The target is a bacterial octanoyltransferase, or possibly one domain of it: MNELRKEDWLLDLGTREYTEVWKLQKELVERRFHDEIPDVLILVEHPHVITWGRKRSVVSSFRVPHVSIPVHEVERGGEVTYHGPGQLVGYPIRKLEGEQRDLHRYLRDLEELIIQTLDDFGIAAQRRAGATGVWTMGPLPHKIASIGVAVRHWVTYHGFALNVCTDLRYFQMISPCGFDGSIMTSMDRELGKTVSLEDVKGRVRARYEESLRCSMSRLHWSVGVDLHPICR

The starting design is a 76-residue minibinder: MKILYKFRARVRIGGEEYEFPINILADEDKDDLVEVILLAMKLAKEKVKKEVKKLKKKGKNKKVSVEMSVEEEKLD

This is the structural model for those sequences.
């Protein structure tokens, strides 16, 4: 087996408009397809936005009354969903090769990433057959993370949305009867206390990067500040 | 209107960790986030290549991880 240089890149974008990061994802997909960049994980929060995935038969009557929340029809699998402050969104831009070319397995890997992250905070979570995403335990499971992906030329985009301290009332606005909103939960609701989105990002990053790399003596190596104007 | 994008790159190569800034001055009206991020990634990759070459004698299967976070400052 030939050894390949393995690079894992993470972009922590803070809070960014959905359409800007959507444009970024599409550009990164093309560049990754041509091997111009390595695999990248984007971590981001979005201002309020509603997206419709490709599975629209379930949500044909959804409406967003009197609220100026943008709505976009997008490429991912799944139904309508909501993004907003307090929700950690991750977009893995990964080129799948060989045996990795299995979207079902890829979805399960994303679920596992979130399940392990939740376990680090003491939240037991599970998969549910036929219902992609991450769910709490118990007789009335609640959805704590939504997962929907798209693939172009075997490069993934879209990804997962984990409700850390999300205002769950916004999910009620996209259900025809409101019951879809009632099945959503968040880490702060499950723990009964405030949860730091920065702490969750740290654990997601650790789990994504195969988190148990040795902590060795650290060399802090800083180079001077460089200003790089964009040439046109 | 100018925007100063202040990236902080944290790089791990075979257990060694490096941190360096990448600052990009962009024109708000002409440059978009995609162009800024692609440039930042290019610059970070160049520094990673240099550091990997320095460690070549010590290892062959060095794993590389790169984390970049960004803040921006609008300039007058």

The site combines an exposed target strand with neighboring helices. The binder's third strand pairs with the backbone of target residues Lys6 to Asp12, while its helix lies across target Trp9, Leu11, Leu13 and the helical stretch from Glu20 to Arg31.

All structures and binding outcomes here are computed, with no experiment behind them. Every mutation is made in the binder, and each variant is compared with the parent sequence, the best design so far.

## Variant 1

Problem: Does mutating valine 66 to phenylalanine make the binder less sticky toward the target?

Solution: Yes, it is predicted to be less sticky, and the mutation is dropped. Binder Val66 rests against target Trp9 and forms backbone hydrogen bonds with target Asp8 and Leu10. Phenylalanine keeps these and reaches target Glu7, but contacts change elsewhere, with binder Leu38 losing target Glu27 and binder Met41 losing target Leu11. The ring may be too bulky here.

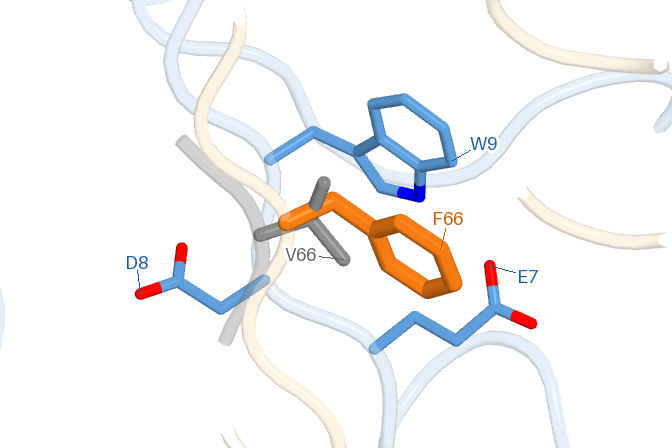
Valine 66 (gray) to phenylalanine (orange), with target Glu7, Asp8 and Trp9 (blue). Dashes in these pictures mark polar contacts in a single prediction; the text counts only contacts that most of the models share.

## Variant 2

Problem: Do glutamate 67 to valine and serine 69 to lysine give better affinity than the parent sequence has?

Solution: Yes, predicted affinity is better, and this becomes the parent sequence. Binder Val67 still touches target Leu10 and Arg205, giving up a salt bridge to that arginine but removing a negative charge near target Asp12. Binder Lys69 stays against Asp12 and adds a salt bridge to target Glu198. The pose shifts, and target Glu209 trades binder Arg12 for Ser65 as a partner. A less negative strand plausibly suits these acidic neighbors, though neither mutation can be credited alone.

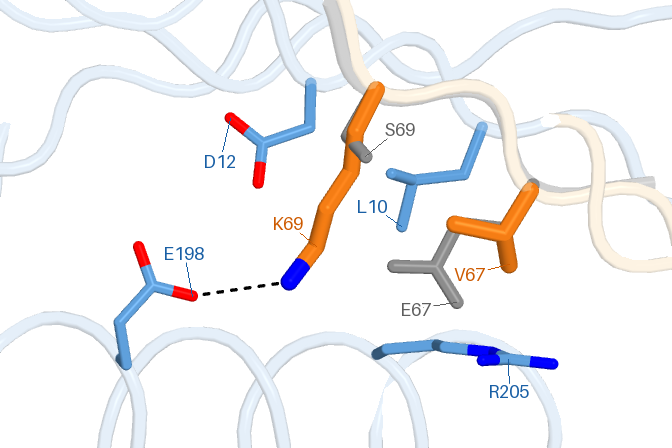
Glutamate 67 to valine and serine 69 to lysine, with target Leu10, Asp12, Glu198 and Arg205.

## Variant 3

Problem: Can I order leucine 38 to lysine plus valine 64 to asparagine without worrying about losing binding?

Solution: No, predicted binding drops sharply, so the parent sequence stays. Binder Leu38 lies against target Glu27 and Arg31, while binder Val64 touches target Glu7 and pairs with the backbone of Asp8. The variant cannot be placed reliably on the target, leaving its contacts unknown and either mutation a possible cause.

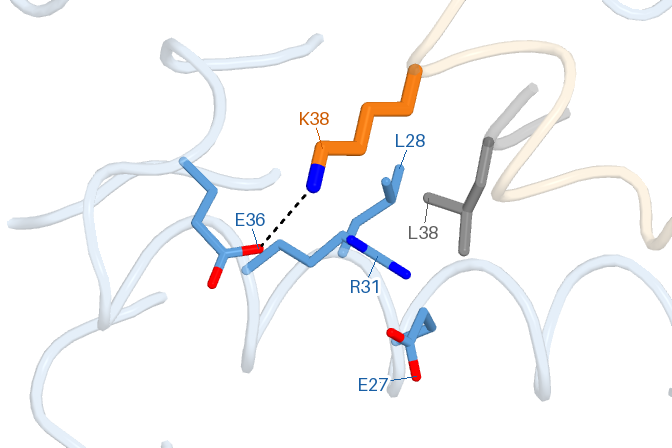
Leucine 38 to lysine, with target Glu27, Leu28, Arg31 and Glu36.

## Variant 4

Problem: With leucine 38 to alanine and lysine 69 to leucine, does the binder become less sticky?

Solution: Yes, it is predicted to be far less sticky, and neither mutation is kept. In a shifted pose, binder Ala38 loses target Glu27 and only grazes Arg31. Binder Leu69 still meets target Asp12 but cannot form the salt bridge to Glu198. Lost packing and lost charge pairing may both contribute.

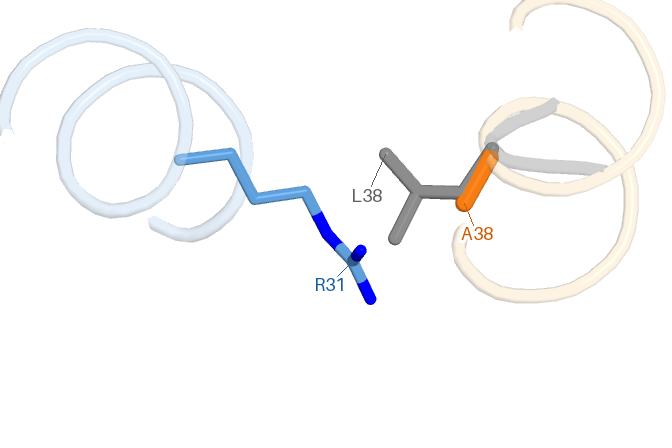
Leucine 38 to alanine beside target Arg31, with the old binder overlaid on the new pose.

## Variant 5

Problem: Do leucine 38 to glutamate and lysine 56 to methionine improve affinity over the parent sequence?

Solution: No, predicted affinity is much poorer, and the variant is discarded. One mutation puts an acid where binder Leu38 meets target Glu27, and the other removes the charge that binder Lys56 pairs with target Glu3. Either could hurt, but no trustworthy pose emerges to show how.

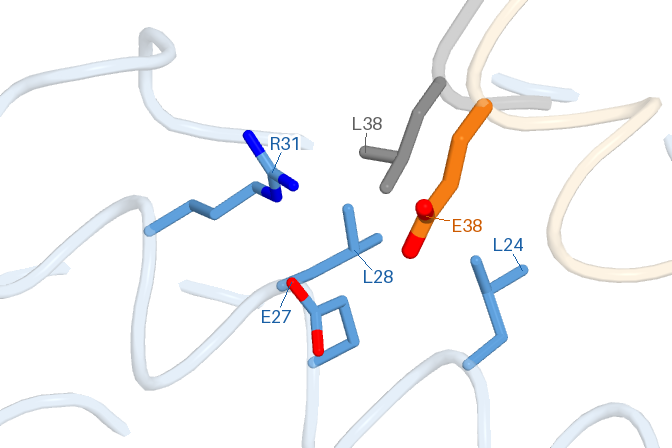
Leucine 38 to glutamate, overlaid on the earlier pose, with target Leu24, Glu27, Leu28 and Arg31.

## Variant 6

Problem: Can I order arginine 10 to histidine without risking binding?

Solution: Yes, binding is expected to hold steady, and the parent sequence is retained. The pose moves, but neither residue at this position on the binder's first strand makes a lasting contact with the target.

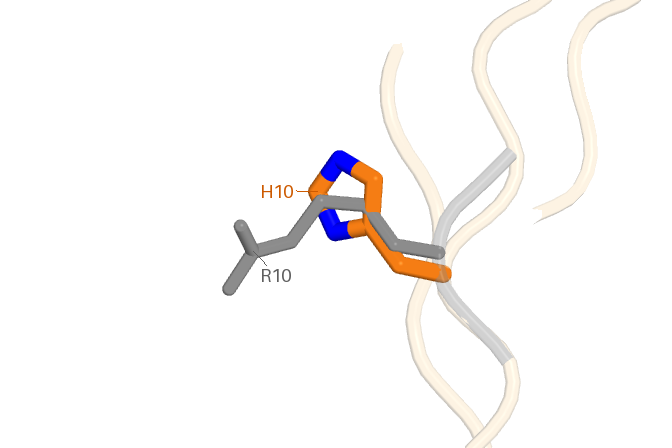
Arginine 10 to histidine, with no target residue near enough to draw.

## Variant 7

Problem: Does methionine 68 to phenylalanine leave the binder less sticky?

Solution: Yes, it is modelled as much less sticky, so methionine stays. Both residues touch target Trp9 and Leu11 and maintain the strand pairing. However, the pose shifts: target Leu11 exchanges binder Met41 for binder Ile37, and binder Ser65 loses its hydrogen bond to target Glu209. Flexible methionine may fit where a rigid ring displaces its neighbors.

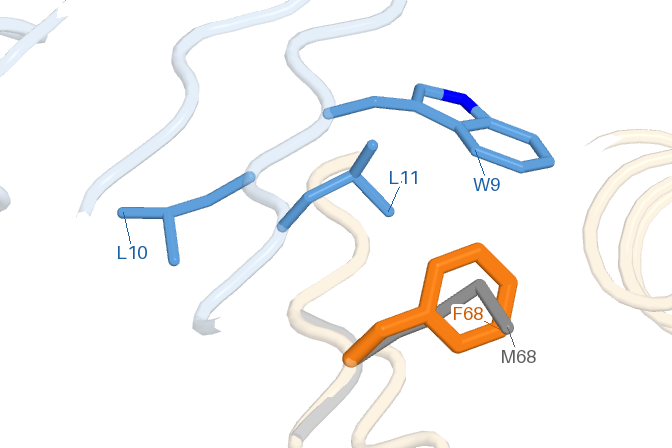
Methionine 68 to phenylalanine, with target Trp9, Leu10 and Leu11.

## Variant 8

Problem: Does glutamate 72 to proline give better affinity than the parent sequence has?

Solution: No, computed affinity is poorer, and the mutation is dropped. Binder Glu72, on the third strand, forms a salt bridge with target Arg16, whereas proline has no consistent target partner. The missing charge pair is a likely cause, and proline also tends to disrupt strands.

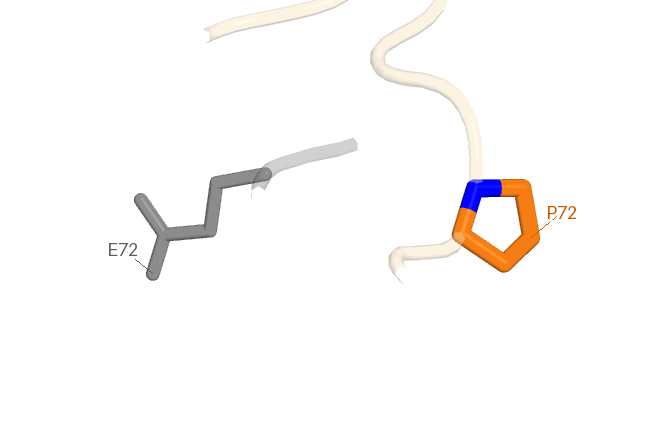
Glutamate 72 to proline, with the old binder overlaid on the new pose and no target residue near enough to draw.

## Variant 9

Problem: Can I order isoleucine 37 to leucine plus lysine 69 to valine and expect to keep binding?

Solution: No, predicted binding drops, and neither is kept. In a shifted pose, Leu37 on the binder's helix retains target Leu24 and adds Leu13. Binder Val69 still touches target Asp12 but loses the salt bridge to Glu198. That loss, shared with variant 4, suggests the lysine matters, although neither variant isolates it.

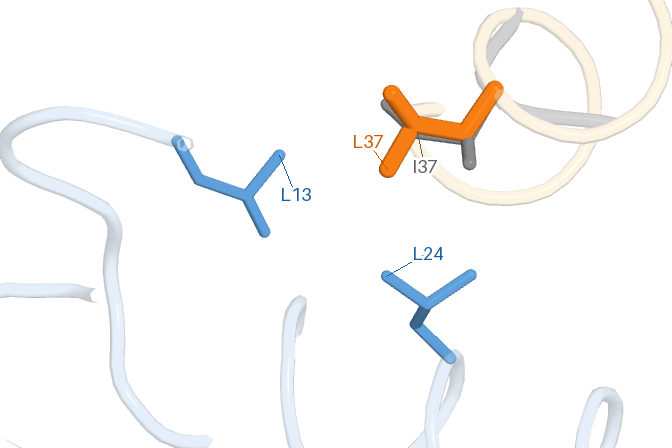
Isoleucine 37 to leucine beside target Leu13 and Leu24, with the old binder overlaid on the new pose.

## Variant 10

Problem: With alanine 44 to tyrosine, does the binder become less sticky?

Solution: Yes, it is predicted to be far less sticky, so alanine stays. Either residue on the binder's helix touches target Trp9, but with tyrosine the pose changes. Binder Lys45 loses target Trp9, and binder Met41 and Met68 lose target Leu11, which binder Ile37 picks up. The large ring probably wedges apart a close fit.

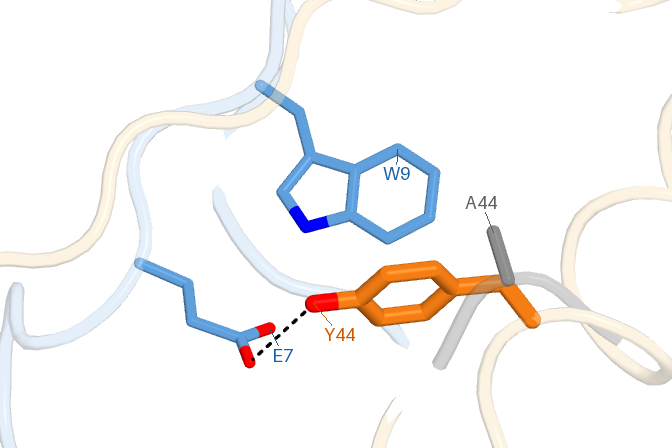
Alanine 44 to tyrosine, with target Glu7 and Trp9.

## Variant 11

Problem: Do leucine 38 to glutamate and valine 52 to threonine give better affinity than the parent sequence has?

Solution: No, predicted affinity is poorer, and the variant is set aside. In a shifted pose, binder Glu38 forms a salt bridge with target Arg31 but sits near the like charge of target Glu27, apparently a poor trade for leucine's packing. Binder position 52 has no stable target contact before or after. The drop is smaller than in variant 5, suggesting that the accompanying mutation matters too.

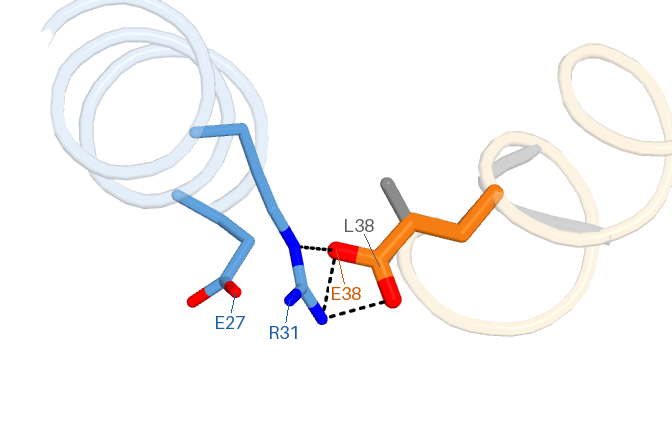
Leucine 38 to glutamate beside target Glu27 and Arg31, with the old binder overlaid on the new pose.

## Variant 12

Problem: Can I order leucine 38 to glutamine without worrying about losing binding?

Solution: No, binding is predicted to fall, so leucine stays. Glutamine only brushes target Glu27 and Arg31, the pose moves, and binder Ser65 loses its hydrogen bond to target Glu209. This variant isolates position 38. Leucine probably packs against the nonpolar stems of those two charged side chains, which would also fit the results with lysine, alanine and glutamate.

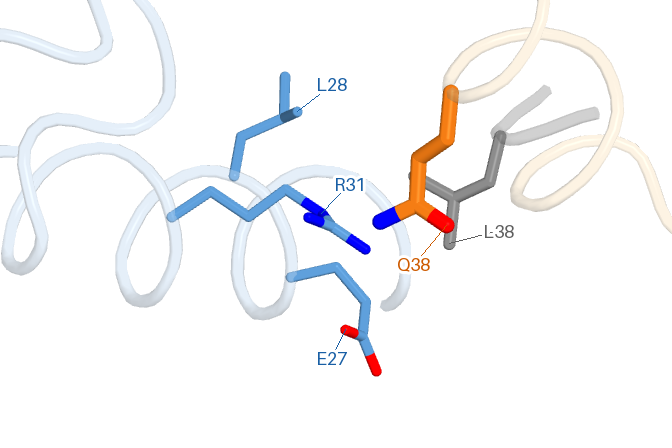
Leucine 38 to glutamine, with target Glu27, Leu28 and Arg31.

## Variant 13

Problem: Do leucine 33 to serine and methionine 41 to serine make the binder less sticky?

Solution: Yes, it is predicted to be much less sticky, and both are dropped. Binder Leu33 lies against target Arg16 and Glu20, and binder Met41 against the target's Trp9, Leu11 and Ile37. Two small polar serines presumably strip away much of this helix packing, though the variant's placement is too uncertain to confirm it.

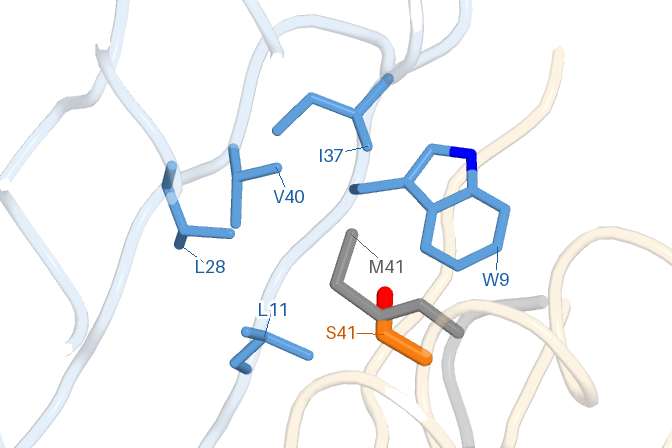
Methionine 41 to serine, overlaid on the earlier pose, with target Trp9, Leu11, Leu28, Ile37 and Val40.

## Variant 14

Problem: Does serine 65 to phenylalanine give better affinity than the parent sequence has?

Solution: Yes, predicted affinity is better, and this becomes the parent sequence. Binder Ser65, on the third strand, hydrogen-bonds to target Arg205 and Glu209. Phenylalanine instead nestles among target Asp8, Leu10, Tyr208, Glu209 and Leu212, and burying this partly hydrophobic patch likely outweighs the lost bonds. Binder Arg12 also regains its salt bridge to target Glu209, and binder Lys63 reaches target Met216.

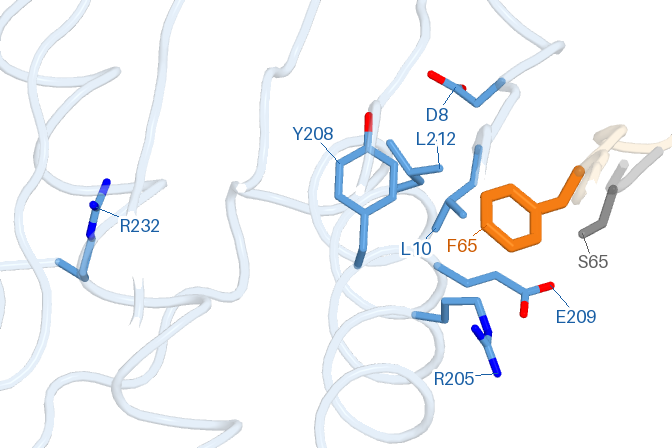
Serine 65 to phenylalanine, with target Asp8, Leu10, Arg205, Tyr208, Glu209 and Leu212.

## Variant 15

Problem: Can I order leucine 33 to tyrosine plus phenylalanine 65 to tyrosine without risking binding?

Solution: Yes, predicted binding holds about steady, and the parent sequence stays. Binder Tyr33 keeps leucine's contacts with target Arg16 and Glu20. In a shifted pose, binder Tyr65 occupies much the same patch as phenylalanine, exchanging target Leu10 for Cys214. Either ring seems acceptable there.

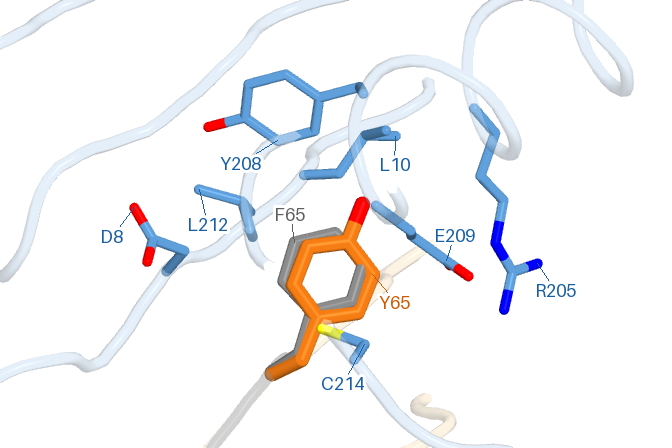
Phenylalanine 65 to tyrosine near target Leu10, Tyr208, Glu209, Leu212 and Cys214, with the old binder overlaid on the new pose.

## Variant 16

Problem: With lysine 45 to arginine, does the binder become less sticky?

Solution: No, it is modelled as about equally sticky, and lysine is retained. Both side chains reach from the binder's helix to target Trp9. Arginine gives up the salt bridge to target Glu7 but touches target Pro38 and hydrogen-bonds to the backbone of target Glu36. Gains and losses appear to cancel.

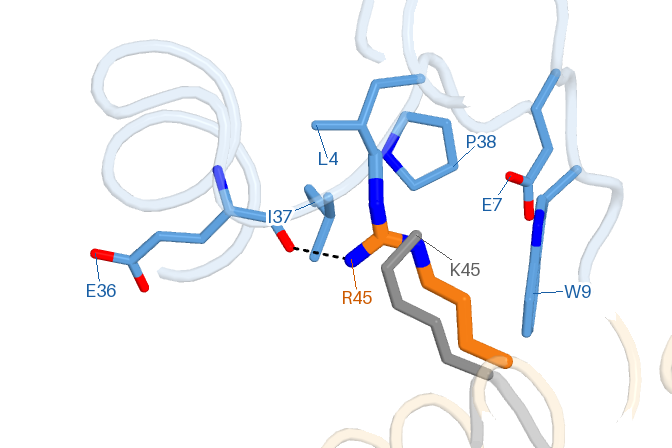
Lysine 45 to arginine, with target Glu7, Trp9, Glu36 and Pro38.

## Variant 17

Problem: Do leucine 33 to phenylalanine and lysine 63 to arginine improve affinity over the parent sequence?

Solution: No, predicted affinity is about equal, and neither is carried forward. Binder Phe33 keeps target Arg16 and Glu20 and gains target Leu13, which binder Ile37 loses. Arg63, in a binder loop, still touches target Met216 but lacks lysine's hydrogen bond to the backbone of target Leu212. The contacts seem mostly redistributed.

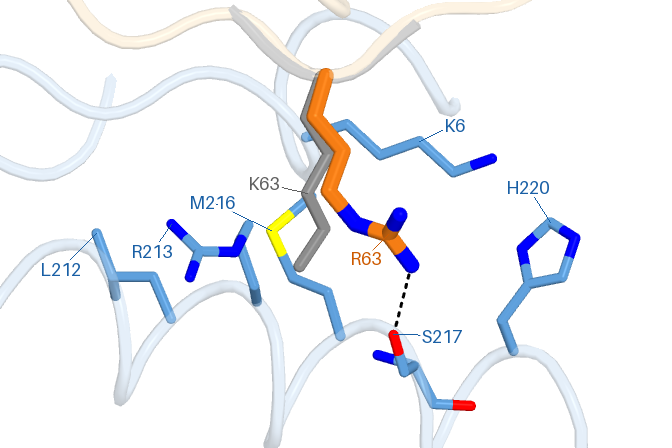
Lysine 63 to arginine, with target Lys6, Leu212, Arg213 and Met216.

## What this target wants

The best design overall is variant 14, predicted to bind better than the start and modelled with a confident interface. It carries serine 65 to phenylalanine, glutamate 67 to valine and serine 69 to lysine.

Its sequence is: MKILYKFRARVRIGGEEYEFPINILADEDKDDLVEVILLAMKLAKEKVKKEVKKLKKKGKNKKVFVVMKVEEEKLD

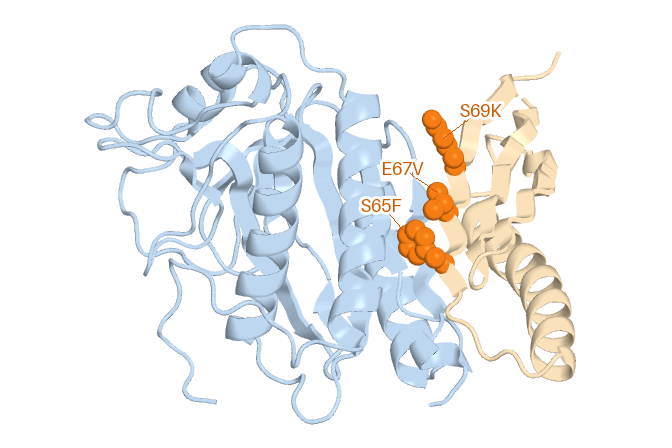
The final complex, with the target pale blue, the binder pale orange and side chains that differ from the start as orange spheres.

The predictions favor a binder strand paired with target Lys6 to Asp12, carrying an aromatic ring at position 65 against target Tyr208 and Leu212. Along that strand, they favor Val67 together with Lys69 near target Asp12 and Glu198, and an acid at position 72 opposite target Arg16.

On the binder's helix, they favor hydrophobic packing: leucine at 38 and, on less direct evidence, methionine at 41 and leucine or an aromatic residue at 33. Lysine and arginine appear interchangeable at binder positions 45 and 63.

They disfavor small, polar or charged replacements for binder Leu38, paired serines at 33 and 41, and proline at 72. Around target Trp9, they favor keeping binder Ala44, Val66 and Met68 and avoiding bulky rings at those positions.